A phenylalanine set in a glycine-rich loop marks this site on a helix-hairpin-helix domain-containing protein from Odoribacteraceae. Beside it lies a helical surface rich in acidic side chains, and a 79-residue helical minibinder is modelled across both. Every structure here is computed, and every change in binding is a prediction rather than a measurement.

Target sequence: MLVKINKPLKGYGYFGGETAELPDDVAAKFINSGAAIMIQKTEGGEDDNTLPEDLPMRDLLYENGYESVEQILDAKETLTDVKGIGNASACRIIEFCGNYEG

Starting binder: SKKRVLRFLKKELRKLLREVRNEQKFKARLTRLLINFMKRQGASKKLIRKYRRIFMRQKSPREEAEDQVENFVIRFMNQ

Predicted structure:
């Protein structure tokens, strides 16, 4: 059963905000306690990437969990932790985000 | 051993909680800690990207930090 986890039950090894395929009995425990909701994964839907279209390395950042300009700027010193983002790319990303108005 | 790993990660977590007050910076630093551990254990690039995405999307990273570390140890070390 595919679920969206809001706050995971202790001891099961899942994370808040995670979409997970759970065994039906485990999913029932999460859903009945209010820790998760059943969902249907959308096939080939619209791009849900909320990052600006012109952002350098936009898709790579989104695939690695960045969802907003504010998040990128607040955590900018860790940008190079992402494989494929070097110092030059990080500088371009930070410059773009710093000049971005929304 | 799971107990030793958990003790180590919780010690590092307590340092981060004291040092980093900004939620997004804390989330990124905790993510770095957990990902670096995965790298030392030889995790694949695909698995590292999956976990980084999960960790960077935590909604209340400081509040849920201990649960995140415990769940990480359970999930990652039981595979």
């Amino acid at each position: 059963m595919l679920v969206k986890i809001n706050k995971p039950l202790k001891g099961y090894g899942y994370f808040g905000g995670e979409t997970a395929e759970l065994p039906d009995d485990v999913a029932a425990k999460f859903i009945n306690s209010g820790a998760a909701i059943m969902i249907q994964k959308t096939e080939g839907g619209e791009d849900d990437n909320t990052l600006p279209e012109d952002l350098p390395m936009r898709d790579l950042l989104y695939e690695n969990g960045y969802e907003s300009v504010e998040q990128i700027l607040d955590a900018k010193e860790t940008l190079t932790d992402v494989k494929g983002i070097g110092n030059a790319s990080a500088c371009r990303i930070i410059e773009f985000c710093g000049n971005y108005e929304g | 051993s799971k107990k030793r790993v958990l003790r180590f990660l919780k010690k590092e977590l307590r340092k981060l909680l004291r040092e980093v007050r900004n939620e997004q910076k804390f989330k990124a630093r905790l993510t770095r800690l957990l990902i670096n551990f995965m790298k030392r254990q030889g995790a694949s690039k695909k698995l590292i990207r999956k976990y980084r995405r999960i960790f960077m999307r935590q909604k209340s990273p400081r509040e849920e930090a201990e649960d995140q570390v415990e769940n990480f140890v359970i999930r990652f070390m039981n595979q």

The binder's third and fourth helices surround that phenylalanine, the target's Phe15, while its second and third helices meet the acidic surface. Each trial mutates the incumbent, the best binder so far, and is compared with it.

Trial 1 changes arginine 57 to lysine in the third helix. The arginine hydrogen-bonds to the backbone of target Tyr62, lies against Gly65 and forms a salt bridge with Glu67. Predicted affinity decreases sharply, and no reliable pose emerges. Lysine keeps the charge, so the site probably needs arginine's broad guanidinium group, which can serve several partners at once.

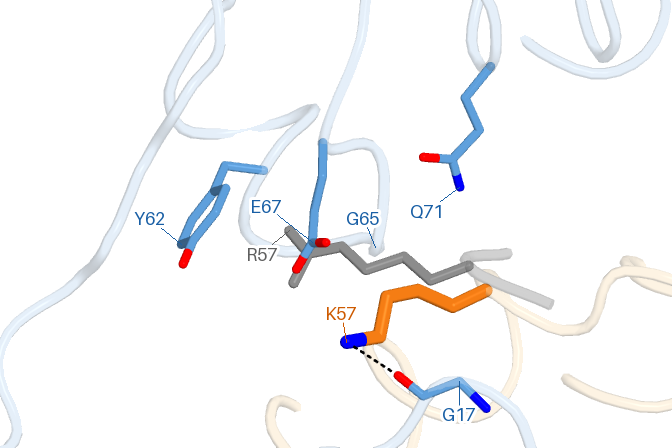
Arginine 57 to lysine, with the old side chain in gray, the new one in orange, and target residues including Tyr62, Gly65 and Glu67 in blue. Throughout, dashed lines are the polar contacts of just the one model drawn; the description keeps to bonds found in a majority of the models.

Trial 2 changes arginine 52 to isoleucine and phenylalanine 72 to leucine. The arginine hydrogen-bonds to target Asn64 and the Asp81 backbone, while the phenylalanine rests on target Phe15. The variant ranks worse and cannot be placed with confidence. Isoleucine cannot make those hydrogen bonds and leucine has no ring, so either could be responsible.

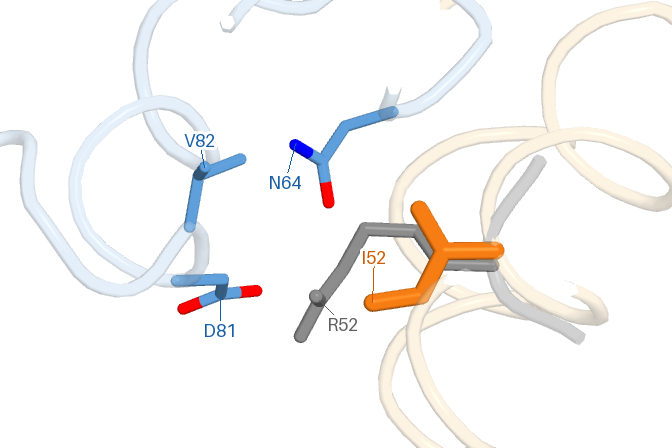
Arginine 52 to isoleucine, overlaid on the earlier pose near target Asn64, Asp81 and Val82.

Trial 3 changes phenylalanine 55 to asparagine and isoleucine 74 to serine. The former touches target Phe15, and the latter covers Gly11 and Gly13. A large predicted loss follows, with no dependable pose. Both replacements are smaller and polar, and plausibly strip nonpolar cover from the loop.

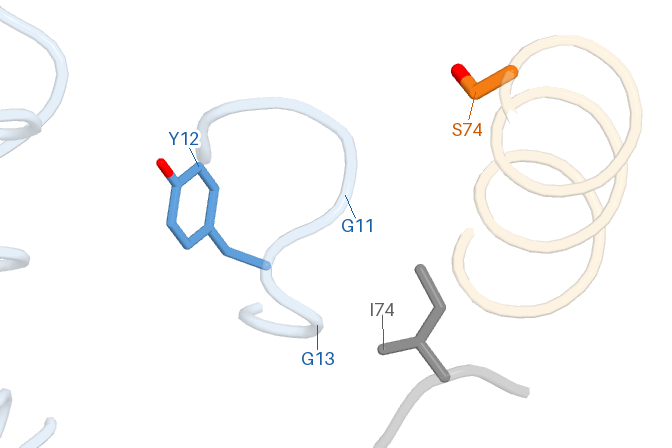
Isoleucine 74 to serine, overlaid on the earlier pose beside target Gly11, Tyr12 and Gly13.

Trial 4 changes arginine 52 to glutamate and phenylalanine 72 to valine, again replacing partners of target Asn64 and Asp81, and of Phe15. The modelled interaction gets much weaker and its geometry is uncertain. An acid facing an acidic surface and a shorter side chain beside the ring may both contribute.

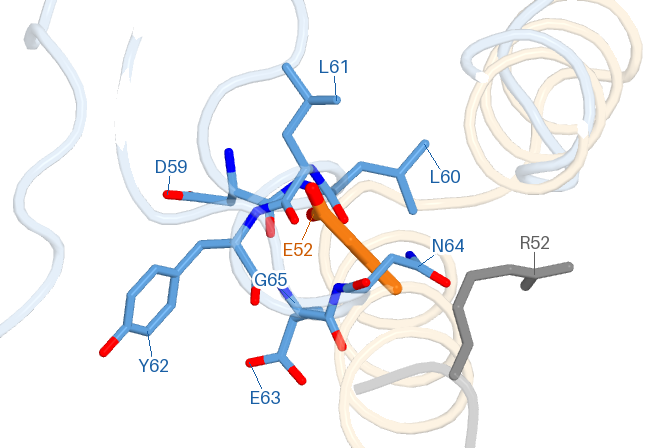
Arginine 52 to glutamate, overlaid on the earlier pose along target Asp59 through Gly65.

Trial 5 changes glutamine 68 to isoleucine and arginine 75 to glutamine, both in the fourth helix. Gln68 touches target Phe15, while Arg75 lies along Gly13, Tyr14 and Phe15 and pairs with Glu18. The combination is predicted to impair binding, leaving no trustworthy pose. Glutamine cannot keep the salt bridge, though the branched isoleucine may also fit poorly.

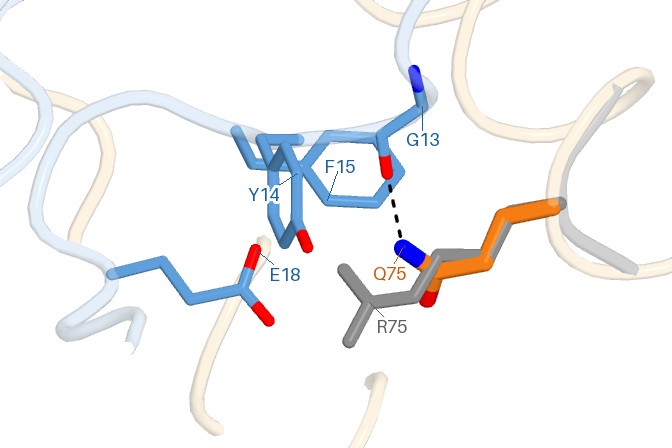
Arginine 75 to glutamine, with target Gly13, Tyr14, Phe15 and Glu18.

Trial 6 changes asparagine 71 to histidine. This fourth-helix asparagine nestles into the target loop, hydrogen-bonding to the backbone of Gly13 and Tyr14. The design ranks far worse, without a settled pose. Histidine can also form hydrogen bonds, but its ring probably cannot match the small amide's geometry.

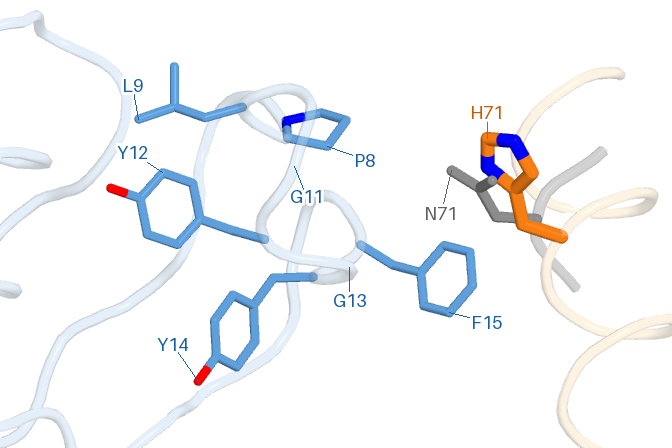
Asparagine 71 to histidine, beside the target loop including Gly13, Tyr14 and Phe15.

Trial 7 changes arginine 49 to histidine and asparagine 71 to leucine. Arg49 only grazes target Leu60, Glu63 and Asn64, whereas Asn71 holds the loop backbone. Predicted affinity decreases steeply, and the placement is unreliable. Leucine resembles asparagine in shape but cannot hydrogen-bond through its side chain, making it the likelier cause, although it is not tested alone.

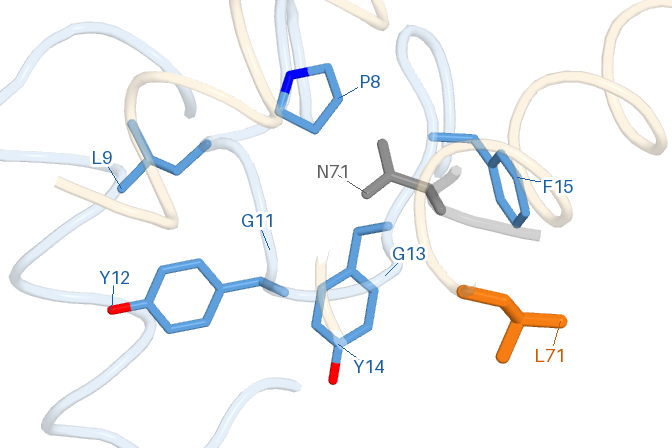
Asparagine 71 to leucine, overlaid on the earlier pose near target Gly13, Tyr14 and Phe15.

Trial 8 changes asparagine 71 to methionine, replacing the same partner of target Gly13 and Tyr14. The predicted loss is large, and no convincing complex forms. Flexibility evidently does not make up for the missing amide, which suggests that the loop needs its backbone hydrogen bonds satisfied.

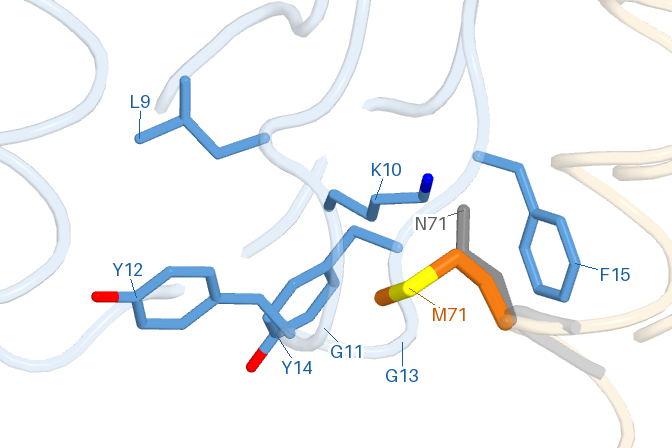
Asparagine 71 to methionine, overlaid on the earlier pose along target Leu9 through Phe15.

Trial 9 changes arginine 29 to aspartate and glutamine 68 to leucine. The arginine, in the second helix, brushes target Thr78, and the glutamine leans on Phe15. The pair is predicted to improve binding, and both mutations enter the incumbent. Asp29 remains marginal and Leu68 keeps the Phe15 contact, while the binder's Asn71 stops packing against target Tyr14. Leucine may be a better nonpolar neighbour for the ring, but the credit cannot be divided.

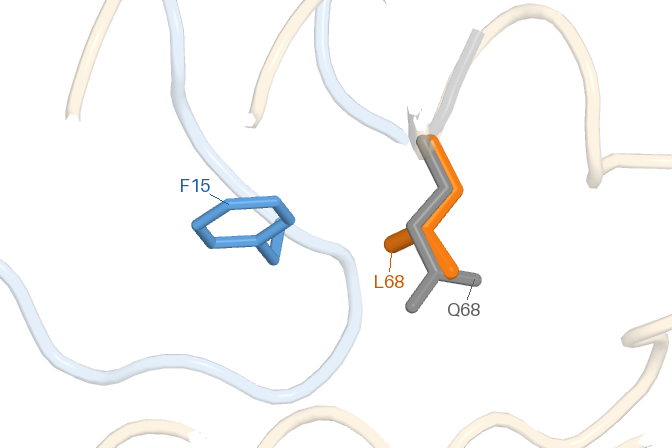
Glutamine 68 to leucine, next to target Phe15.

Trial 10 changes asparagine 22 to lysine in a binder loop that touches target Asp74. The variant ranks much worse and has no reliable pose. Lysine near an aspartate looks attractive, so the contacts do not explain this. Asparagine may help shape the turn into the second helix.

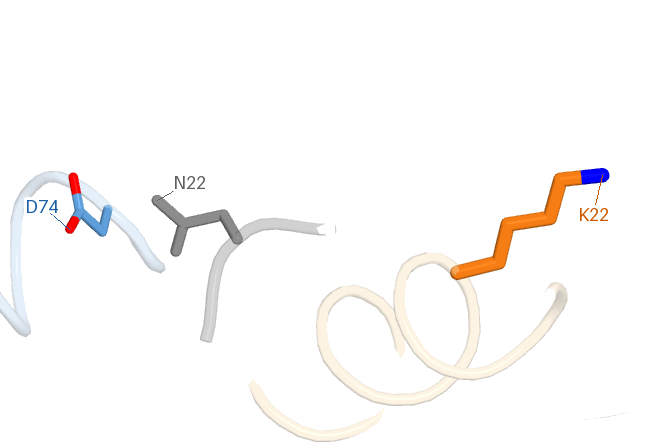
Asparagine 22 to lysine, overlaid on the earlier pose near target Asp74.

Trial 11 changes aspartate 67 to leucine, replacing a fourth-helix residue that forms a salt bridge with target Lys10. The modelled interaction gets stronger, and the mutation is kept. Leucine packs against target Pro8 and Lys10, although the binder's Asn71 loses a hydrogen bond to the target's Gly11 backbone. An exposed salt bridge is often worth little, and covering the proline and the lysine's hydrocarbon stem may be worth more.

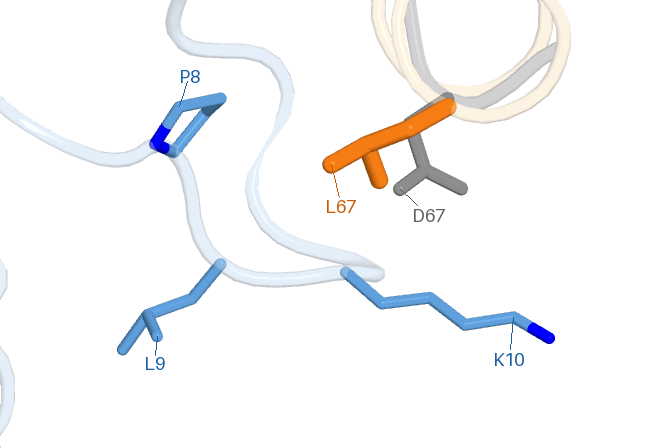
Aspartate 67 to leucine, with target Pro8, Leu9 and Lys10.

Trial 12 changes phenylalanine 55 to methionine and leucine 68 to proline, two neighbours of target Phe15. The result is a heavy predicted loss. Met55 still reaches the ring, but Pro68 hardly does. The binder's Tyr51 also leaves it, and Gln58 loses its hydrogen bond to target Gly16. New salt bridges elsewhere do not compensate. Proline may distort the fourth helix, and losing the aromatic side chain may loosen the pocket.

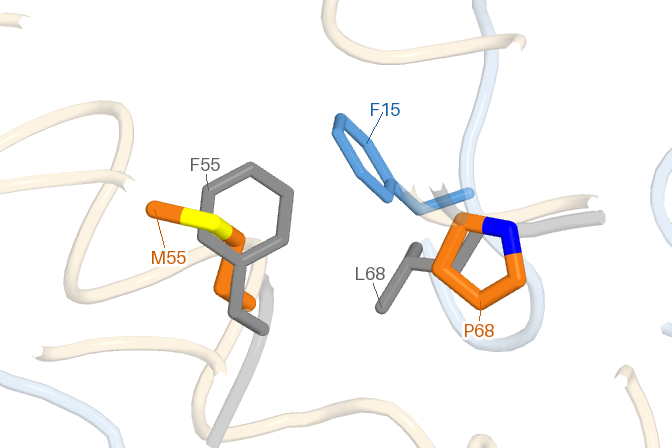
Phenylalanine 55 to methionine and leucine 68 to proline, around target Phe15.

Trial 13 changes arginine 52 to methionine and arginine 53 to threonine. Arg52 hydrogen-bonds to target Asn64 and the Asp81 backbone, and Arg53 to the Glu63 backbone. This is predicted to impair binding severely, and the pose becomes uncertain. Removing both long, positive donors probably undermines the hold on the acidic surface.

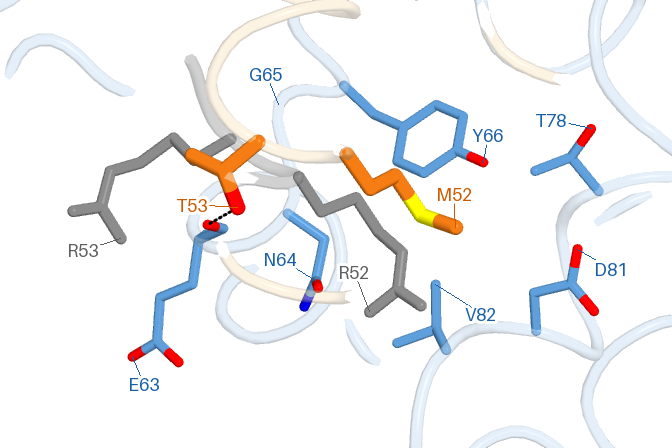
Arginine 52 to methionine and arginine 53 to threonine, with target residues including Glu63, Asn64 and Asp81.

Trial 14 changes glutamine 24 to phenylalanine and asparagine 71 to aspartate. Gln24 touches target Gln71 and Asp74, while the binder's Asn71 bonds to the loop backbone. Predicted affinity decreases greatly. Phe24 finds target Gly65, Tyr66, Gln71 and Ala75, but the new aspartate only skims Pro8 and Phe15, and the binder's Arg52 and Arg53 lose hydrogen bonds. Aspartate lacks the amide's donor group, a likely problem, though the bulky Phe24 could also shift the binder.

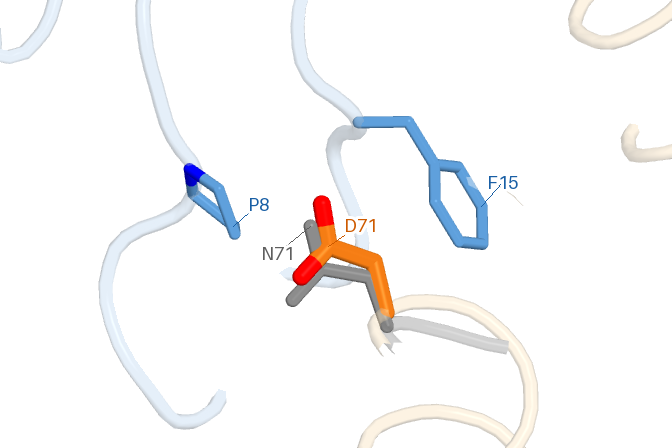
Asparagine 71 to aspartate, with the old binder overlaid on the new pose near target Pro8 and Phe15.

Trial 15 changes lysine 27 to isoleucine at a second-helix position that scarcely reaches target Gln71. The design ranks worse. Isoleucine makes no consistent contact with the target, and so small a difference in contacts leaves the result unexplained.

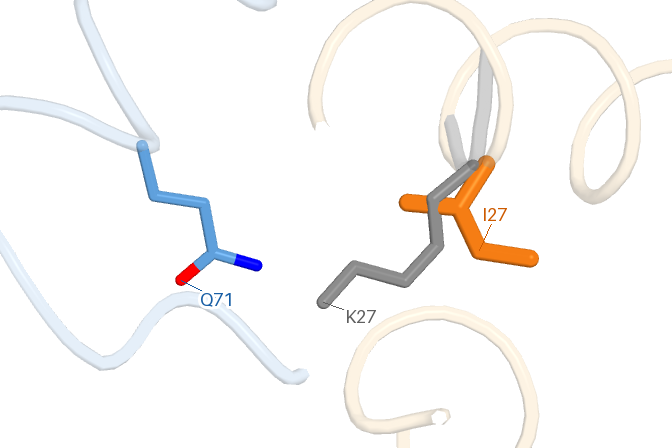
Lysine 27 to isoleucine, near target Gln71.

Trial 16 changes lysine 25 to leucine and arginine 49 to threonine. In the incumbent, Lys25 merely brushes target Asp74 and Glu77, and Arg49 pairs with Glu63. The outcome is a predicted gain, and both mutations are carried forward. Leu25 packs on target Ala75 and Thr49 on Glu63. Elsewhere, the binder's Tyr51 gains a hydrogen bond to target Glu18 and its Phe76 reaches Phe15. Closer packing may seat the binder better, though neither mutation is isolated.

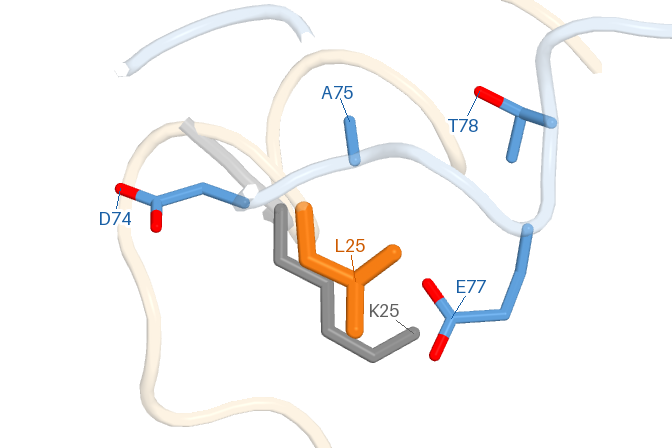
Lysine 25 to leucine, with target Asp74, Ala75, Glu77 and Thr78.

The best design overall comes from trial 16 and carries Leu25, Asp29, Thr49, Leu67 and Leu68. It ranks far better than the start, with a confidently predicted interface.

Final binder: SKKRVLRFLKKELRKLLREVRNEQLFKADLTRLLINFMKRQGASKKLITKYRRIFMRQKSPREEAELLVENFVIRFMNQ

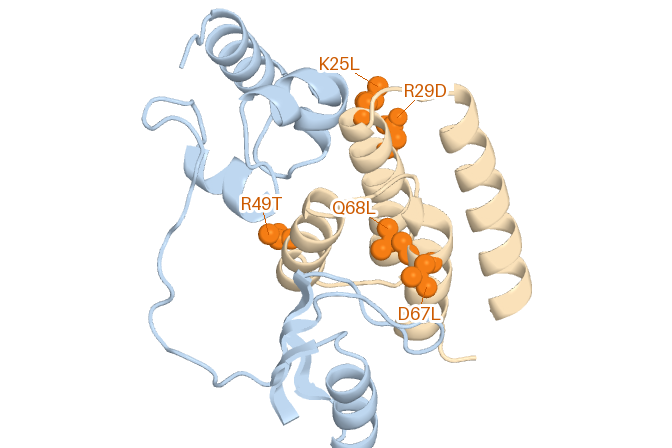
The final complex, with the target in pale blue, the binder in pale orange and side chains that differ from the start as orange spheres.

Against this target, the predictions favor a nonpolar, largely aromatic enclosure for Phe15, supplied by the binder's Tyr51, Ile54, Phe55, Leu68, Phe72 and Phe76. They favor a small amide at binder position 71 to engage the backbone of target Gly13 and Tyr14, with Ile74 and Arg75 alongside. On the acidic surface they favor arginine at binder position 57 and probably at 52 and 53, which are changed only in combinations. At the rim, leucine suits binder position 67 and possibly 25, even where a salt bridge is on offer.

The predictions argue against replacing the binder's Asn71, substituting lysine for its Arg57, shrinking the side chains around target Phe15 or putting proline in the fourth helix. They also favor keeping the binder's Asn22 and Lys27, despite their modest contact with the target.